# Mutations at the interface of an antibody Fv with a TraR/DksA family regulator

The starting design is an antibody Fv that sits across a loop and neighboring helices of its target, a TraR/DksA family transcriptional regulator. All structures and outcomes here are computed predictions, not assay results.

Target: MNSDRLETIRATLLLRQQELQEQARAGAEDEKPVELDQQRVGRLSRMDAMQAQAMSSEIGRRREVELARIGSALGRIDSGDYGYCVRCEEEIGEKRLEIDPAAPLCVDCAQRSENRGR

Starting design: VH: EVQLVESGGGLVKPGGSLRLSCAASGFTIISYSMHWVRQTPEKRLEWVATIMPYLGLTYFPDSVKGRFTISRDNAKNSLYLQMNSLRAEDTAVYYCARTVRYASTGTVIPMDVWGQGTTVTVSS VL: DIVMTQTPLSLSVTPGQPASISCKSSQRLLNSNGNNRLNWYLQKPGQSPQLLIYYASDRFSGVPDRFSGSGSGTDFTLKISRVEAEDVGVYYCMQNLDGLYTFGGGTKVEIK

A model of the two together, with the target as the first chain:
């Protein structure tokens, strides 16, 4: 993979990283526990708020996973390992990297990981 | 010339621990996938650990996962296998091996160089 | 895990005669890039394994052309067109499809 393409991919990953970090800042305000009246009358509202808190926490977890994937991909660009599967070392397909520039696995290893539960 | 030399094998009781070393010369280990492969007394070959180039991701089969750890010392150009909670079935000759990936072609040549091995015996 | 089955378990060959070793995998070894991730190794008596063939059919540097690999998918063959005394040892196939390497059980080749 030539250096011009790697710099384009690096810029894409850095932009996505910045977007997720901005969302994390905004999401941290939404993830704060809602202060609820613990009285019996508010039970259904409390359950809805607890469910919304769980969804907000899951969004935060997914964001942290994506940030870790981006950081690892940027590290592989820096080391000269970008574009190769981190399991079998086979070249990752260009189409796959266009769709997901943070992808660590080739199609074959990704498929096997899904089938085995990782 | 490219060379791998294992050391650290010996006799150990079940439940014990042992650390194997692999000294590499003629190439820089950080740039290659490095592996440990063992050969049982029945002459079966079993892969037991891999460390990937640079970032150093590690992989293990289920048979040793959680008991074995692979690491390297890039300054000493050496690979290590830490083996804990050893069992009789871990008795084997342990080899280190490298894999080459050619960036220009994407060609992967697996385990193209092996050491001569070091013997581990797990027995009461 | 991908199971690799070699046949026969042993061969006794007259010098100068051909030999053929079969390796069958429990799953296809042809990846999305069109590479069969199947390799052959020889372990001579008293030595460590040495690579003979990678990508099912590509000879490693320095390997004589009497060694040839063939096959695709799940069925693979190593052929020695004329067995020489230096070819004695145990032959192993190995798959490197997904970073969870597995070896065949080995085929011992002896000279009559």
């Amino acid at each position: 993979m030539n250096s011009d393409r790697l710099e384009t991919i690096r810029a894409t990953l850095l932009l996505r990283q910045q977007e997720l970090q901005e969302q994390a800042r905004a999401g941290a305000e939404d993830e704060k526990p809602v202060e609820l009246d613990q009285q019996r009358v508010g039970r259904l509202s409390r359950m809805d708020a607890m469910q919304a808190q769980a969804m907000s926490s899951e969004i935060g977890r997914r964001r942290e996973v994506e940030l870790a994937r981006i950081g690892s991909a940027l590290g592989r660009i820096d080391s000269g390992d970008y574009g190769y599967c981190v399991r079998c070392e086979e070249e990752i397909g260009e189409k796959r990297l266009e769709i997901d520039p943070a992808a660590p696995l080739c199609v074959d290893c990704a498929q096997r990981s899904e089938n085995r539960g990782r | 010339e490219v060379q791998l030399v294992e050391s650290g094998g010996g006799l150990v009781k079940p439940g014990g621990s042992l650390r194997l070393s692999c000294a590499a010369s003629g190439f820089t280990i950080i740039s290659y996938s490095m592996h440990w492969v063992r050969q049982t007394p029945e002459k079966r070959l079993e892969w037991v650990a891999t460390i990937m180039p640079y970032l150093g991701l590690t992989y293990f089969p289920d048979s040793v996962k959680g008991r074995f750890t692979i690491s390297r010392d890039n300054a000493k150009n050496s690979l290590y296998l830490q083996m804990n909670s050893l069992r009789a079935e871990d008795t084997a000759v342990y080899y280190c091996a490298r894999t080459v990936r050619y960036a220009s072609t994407g060609t992967v040549i697996p385990m193209d160089v092996w050491g001569q091995g070091t013997t581990v015996t797990v027995s009461s | 895990d991908i199971v690799m089955t070699q046949t026969p378990l042993s061969l006794s060959v007259t010098p100068g005669q051909p030999a053929s070793i079969s390796c069958k995998s429990s799953q296809r070894l042809l990846n999305s890039n069109g590479n069969n991730r199947l390799n052959w190794y020889l372990q001579k008596p008293g030595q460590s394994p040495q690579l003979l063939i990678y990508y099912a059919s590509d000879r490693f540097s320095g390997v004589p052309d009497r060694f040839s690999g063939s096959g695709s998918g799940t069925d693979f063959t190593l052929k020695i067109s004329r067995v020489e005394a230096e070819d004695v040892g145990v032959y192993y196939c190995m798959q490197n499809l997904d970073g969870l390497y597995t070896f065949g059980g080995g085929t011992k080749v002896e000279i009559k």

Numbering is sequential along each chain. Binder residues are marked HC (heavy chain) or LC (light chain), and unmarked residues belong to the target.

The heavy chain covers Val86 and meets Asp81 and Glu89 with HC Arg101. The light chain surrounds Glu90 with asparagines and LC Arg37, while LC Asp98 pairs with Arg112.

## 1. LC G99E

With LC G99E, the modeled complex seems more tightly bound. The glycine only grazes Arg87 and Cys88, whereas the glutamate lies against Arg87 and forms salt bridges with it and Arg116. Matching this basic patch probably explains the gain, although LC Tyr55 also acquires a hydrogen bond to Glu90. The mutation is kept.

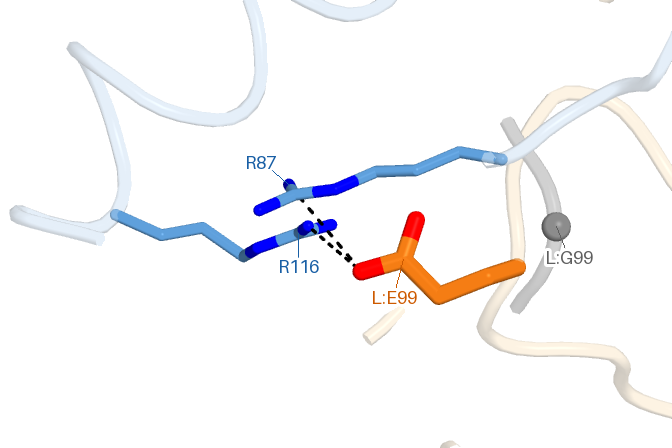
LC G99E beside Arg87 and Arg116, with the old side chain gray, the new one orange and target residues blue. Only one of the repeated predictions is pictured each time, with dashes for its possible hydrogen bonds; a bond that most other predictions lack is treated as absent in the text.

## 2. HC D112L

Carrying HC D112L, the binder is predicted to bind far more weakly than the best design so far. The aspartate has no steady target contact, yet the leucine variant cannot be placed reliably. Contacts do not explain this; the aspartate may support the base of CDR-H3.

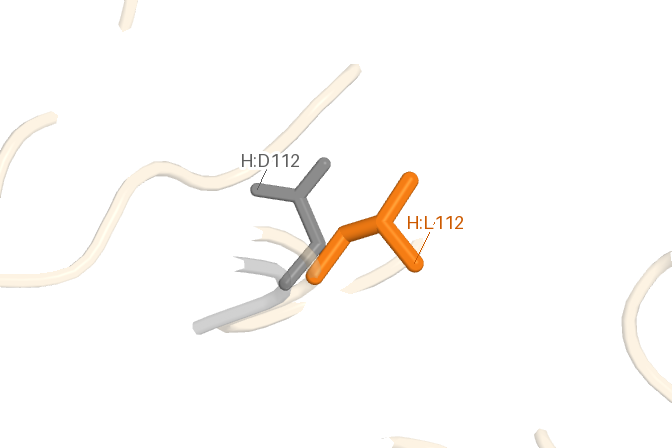
HC D112L, with no target residue close enough to draw.

## 3. HC T99Y and LC R37I

Given HC T99Y and LC R37I, the candidate is expected to fall far short of the best design so far in binding. Beforehand, HC Thr99 brushes Glu89, while LC Arg37 bonds to the Cys88 backbone and pairs with Glu90. Afterward, no dependable pose emerges. Isoleucine cannot supply those polar contacts and tyrosine may crowd the site, so either could be responsible.

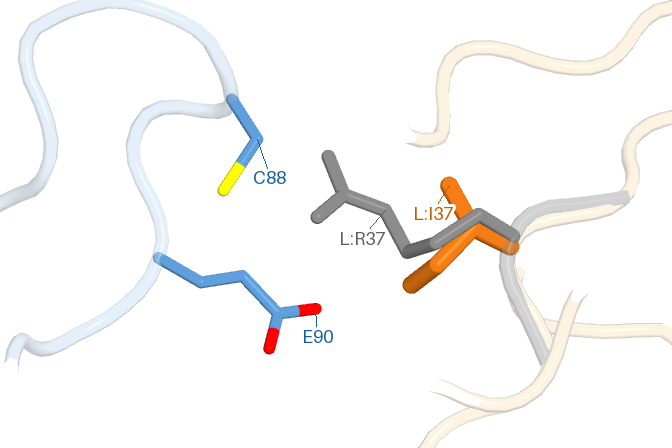
LC R37I near Cys88 and Glu90, overlaid on the earlier design's pose.

## 4. LC N33D and LC Y55R

Modeling suggests that LC N33D with LC Y55R greatly loosens binding. Both original residues hydrogen-bond to Glu90, and LC Asn33 also reaches the Glu91 backbone. The candidate's placement is uncertain. An aspartate beside Glu90 may be repelled, but its effect cannot be separated from the arginine's.

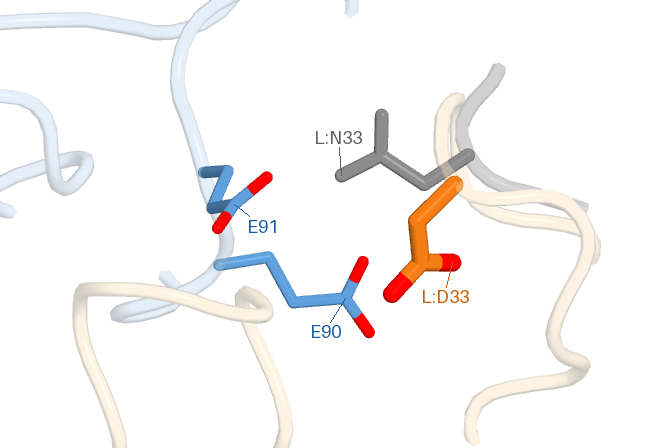
LC N33D near Glu90 and Glu91, overlaid on the earlier design's pose.

## 5. LC D58E and LC E99G

The expectation is that LC D58E with LC E99G weakens binding. Neither acid at LC position 58 steadily engages the target. Restoring glycine removes the salt bridges to Arg87 and Arg116, the likely cause given the first candidate.

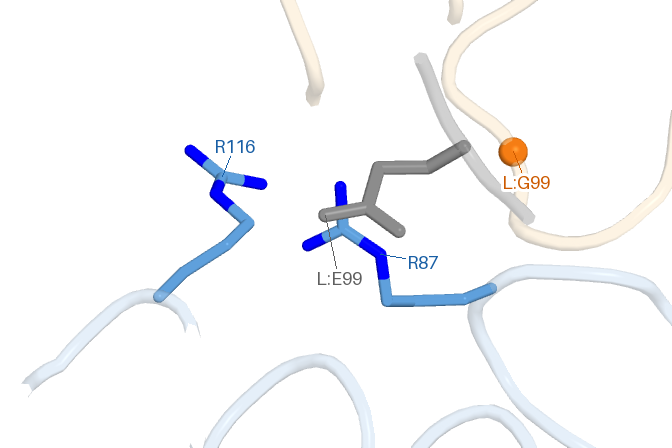
LC E99G with Arg87 and Arg116.

## 6. HC Y54F and HC A103K

Carrying HC Y54F and HC A103K, the computed complex appears more stable than that of the best design so far. Phenylalanine rests on Ser79 and Asp81 as tyrosine does, suggesting that the hydroxyl is dispensable. HC Lys103 makes a backbone hydrogen bond to Tyr84, which the alanine only skims. Both mutations are kept, with their separate contributions unknown.

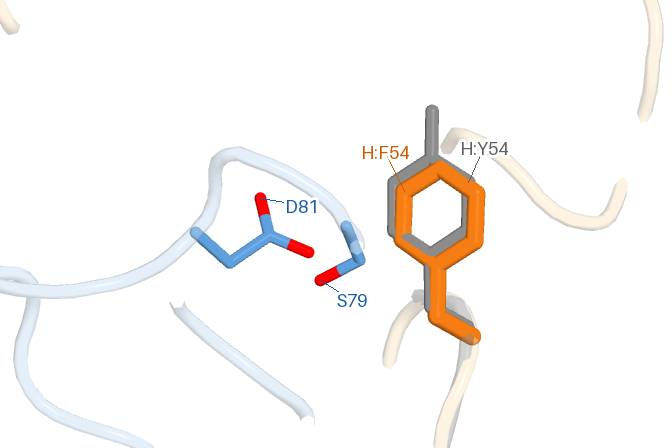
HC Y54F with Ser79 and Asp81.

## 7. LC Y55N and LC D98G

With LC Y55N and LC D98G, the modeled complex seems more loosely bound. The shorter asparagine loses the tyrosine's hydrogen bond to Glu90. Glycine gives up the aspartate's salt bridges to Arg112 and Arg116, and LC Gln27 also releases Arg112. Losses on either patch could account for the result.

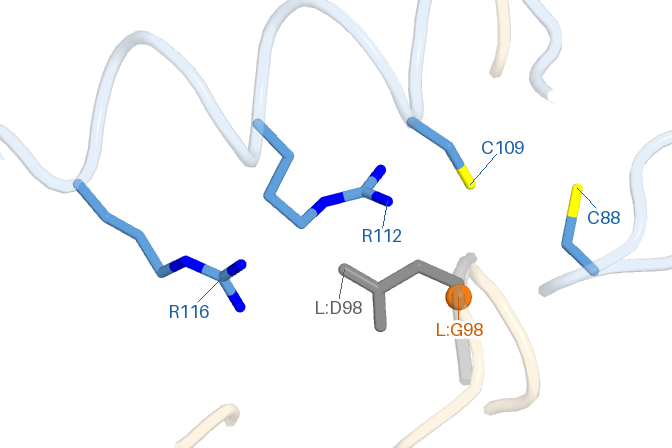
LC D98G with Cys88, Cys109, Arg112 and Arg116.

## 8. LC N31K and LC Y101R

Carrying LC N31K and LC Y101R, the binder improves on the best design so far in predicted binding. Lysine trades the asparagine's hydrogen bond to Glu90 for packing against Glu90 and Asp108 and a salt bridge to Asp108. LC Arg101, like the tyrosine, makes only glancing contact, now including Glu89. Added positive charge plausibly suits these acids, though neither mutation is tested alone. Both are kept.

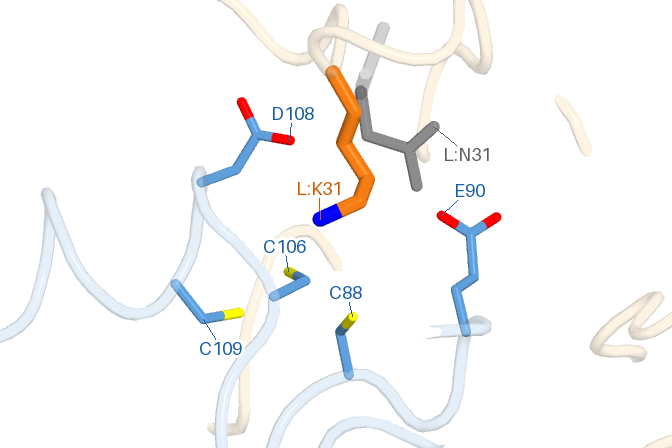
LC N31K with Cys88, Glu90, Cys106, Asp108 and Cys109.

## 9. HC Y59F and LC R37G

Given HC Y59F and LC R37G, the candidate is expected to bind less well than the best design so far. Phenylalanine still lies against Arg87 but lacks the hydroxyl that bonds to the Val86 backbone. Glycine drops the arginine's contacts with Cys88 and Glu90, and LC Lys31 shifts its salt bridge from Asp108 to Glu90. Either mutation may carry the cost.

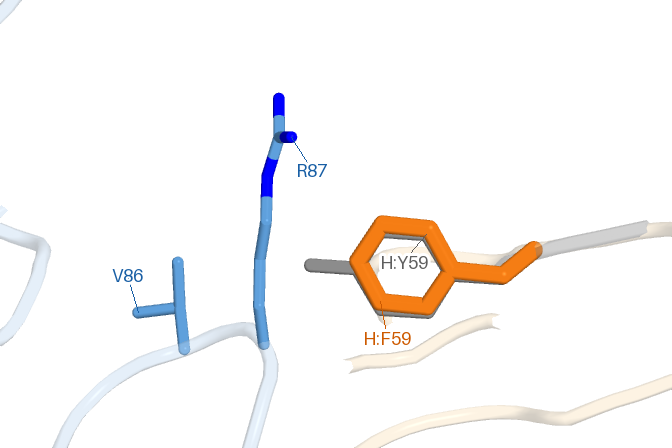
HC Y59F with Val86 and Arg87.

## 10. LC R37H

The modeled complex suggests that LC R37H leaves binding about unchanged. Histidine loses the Glu90 salt bridge and the bond to the Cys88 backbone, but packs against Glu90 and hydrogen-bonds to it. A polar partner for Glu90 may therefore suffice here. The design retains arginine.

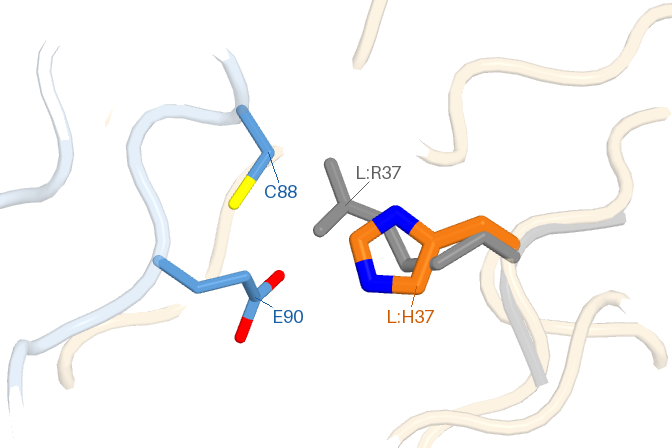
LC R37H with Cys88 and Glu90.

## 11. HC L57I and LC K31R

The prediction is that HC L57I with LC K31R weakens binding. Isoleucine covers Val86 as leucine does. Arginine preserves the lysine's contacts and adds a salt bridge to Glu90, while LC Tyr55 stops packing there. These contacts do not clearly explain the decline.

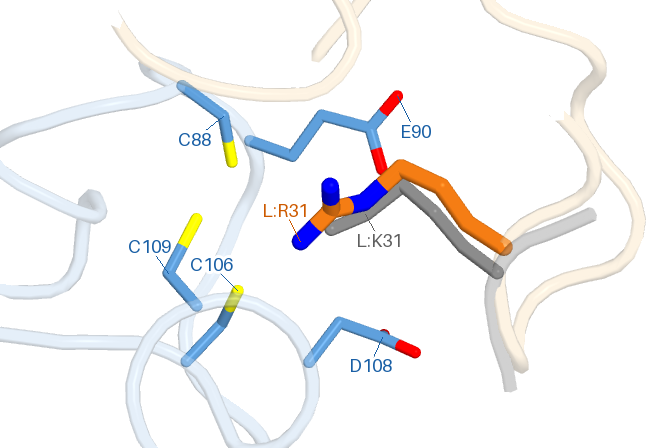
LC K31R with Cys88, Glu90, Cys106, Asp108 and Cys109.

## 12. HC F54I and LC S32K

Carrying HC F54I and LC S32K, the computed complex appears less stable than that of the best design so far. Isoleucine keeps the ring's contact with Ser79 but loses Asp81. Lysine gains packing against Val107 and Asp108 and a bond to Gln111, but forfeits the serine's side-chain bond to Asp108. The losses apparently outweigh the additions.

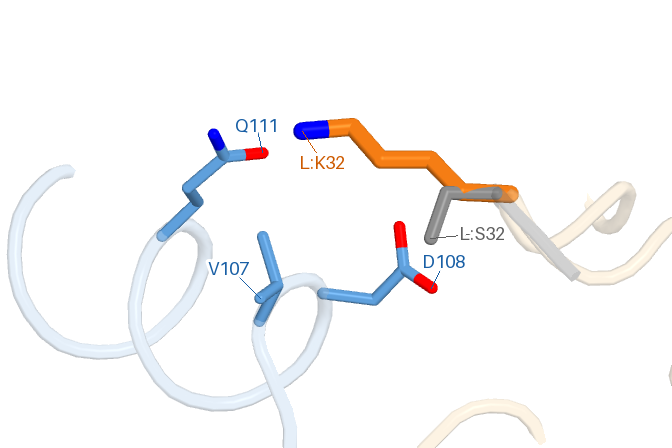
LC S32K with Val107, Asp108 and Gln111.

## 13. HC M52Y and LC K31Y

With HC M52Y and LC K31Y, the complex is predicted to be far more loosely bound. The methionine lies over Val86 and Glu89, and the lysine over Glu90 and Asp108. With tyrosines, no reliable arrangement is found. Bulky rings may fit poorly in place of one or both flexible chains.

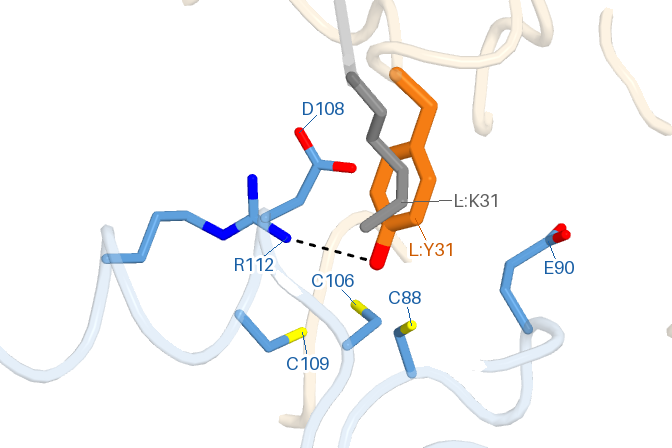
LC K31Y with Cys88, Glu90, Cys106, Asp108, Cys109 and Arg112.

## 14. LC K31S and LC E99G

Carrying LC K31S and LC E99G, the binder is severely impaired in predicted binding. Serine hydrogen-bonds to Glu90 but loses the lysine's pairing with Asp108, and glycine again removes the bridges to Arg87 and Arg116. LC Tyr55 and HC Val108 also let go of Glu90. Disturbing both acidic and basic patches may explain the large drop.

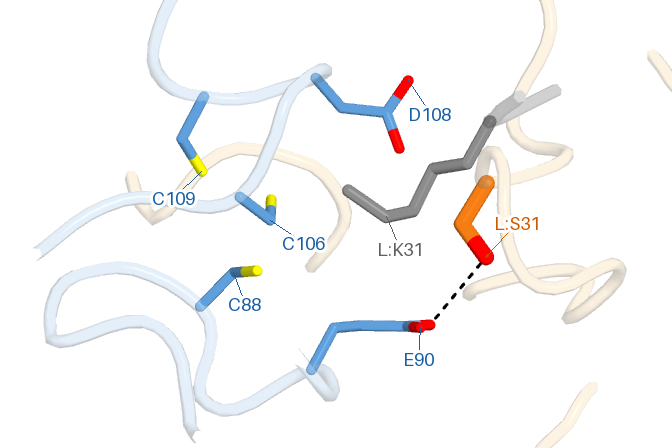
LC K31S with Cys88, Glu90, Cys106, Asp108 and Cys109.

## 15. HC L55S and LC R101H

Given HC L55S and LC R101H, the candidate is expected to roughly equal the best design so far in binding. Leucine skims Ser72, Gly75 and Arg76, serine instead skims Ser79 and Asp81, and histidine loses the arginine's faint contacts. Both positions look peripheral. As in candidate 10, the bridge from LC Lys31 to Asp108 disappears without evident cost. Neither mutation is kept.

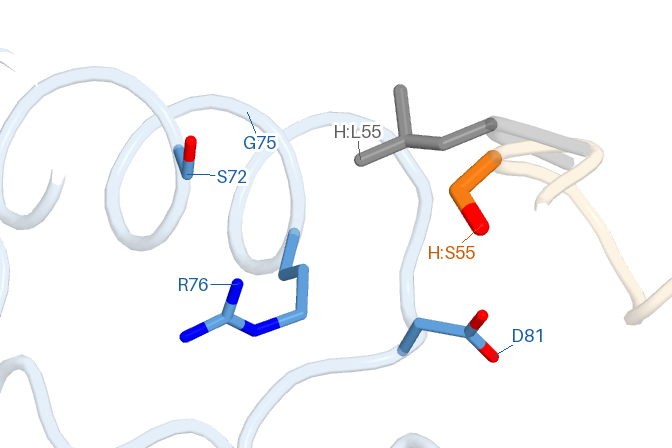
HC L55S with Ser72, Gly75, Arg76 and Asp81.

## The final design and what the target favors

Candidate 8 is the best overall, combining HC Y54F and A103K with LC N31K, G99E and Y101R. It is predicted to bind far better than the starting design, with moderate confidence in the modeled interface.

Final design: VH: EVQLVESGGGLVKPGGSLRLSCAASGFTIISYSMHWVRQTPEKRLEWVATIMPFLGLTYFPDSVKGRFTISRDNAKNSLYLQMNSLRAEDTAVYYCARTVRYKSTGTVIPMDVWGQGTTVTVSS VL: DIVMTQTPLSLSVTPGQPASISCKSSQRLLKSNGNNRLNWYLQKPGQSPQLLIYYASDRFSGVPDRFSGSGSGTDFTLKISRVEAEDVGVYYCMQNLDELRTFGGGTKVEIK

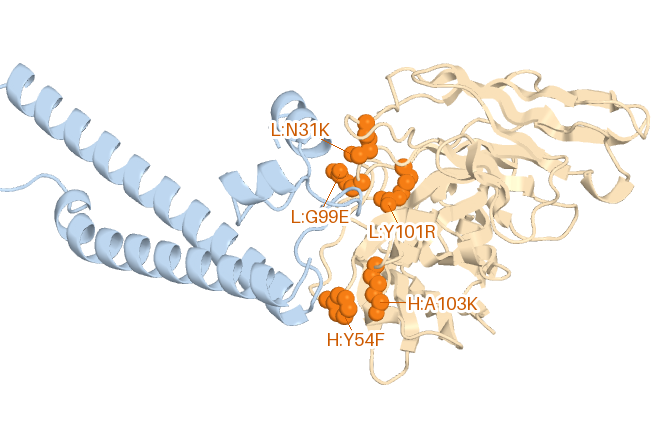
The final complex, with the target pale blue, the binder pale orange and side chains that differ from the start as orange spheres.

The predictions favor a binder that matches both charged patches. The basic patch of Arg87, Arg112 and Arg116 suits acids at LC 98 and 99, with LC Glu99 the only gain shown in isolation. Around Glu90 and Asp108, they favor lysine at LC 31, serine at LC 32, hydrogen-bond donors at LC 33, 35 and 55, and arginine or histidine at LC 37.

The favored heavy chain keeps HC Arg101 against Asp81 and Glu89, though that position is untested. It also has methionine at HC 52, an aromatic ring at HC 54, leucine at HC 57 and tyrosine at HC 59.

The predictions disfavor leucine in place of HC Asp112, despite its lack of target contact. More tentatively, because the evidence includes paired mutations, they argue against glycine at LC 37, 98 or 99, an added acid beside Glu90, and bulky rings at HC 52, HC 99 or LC 31.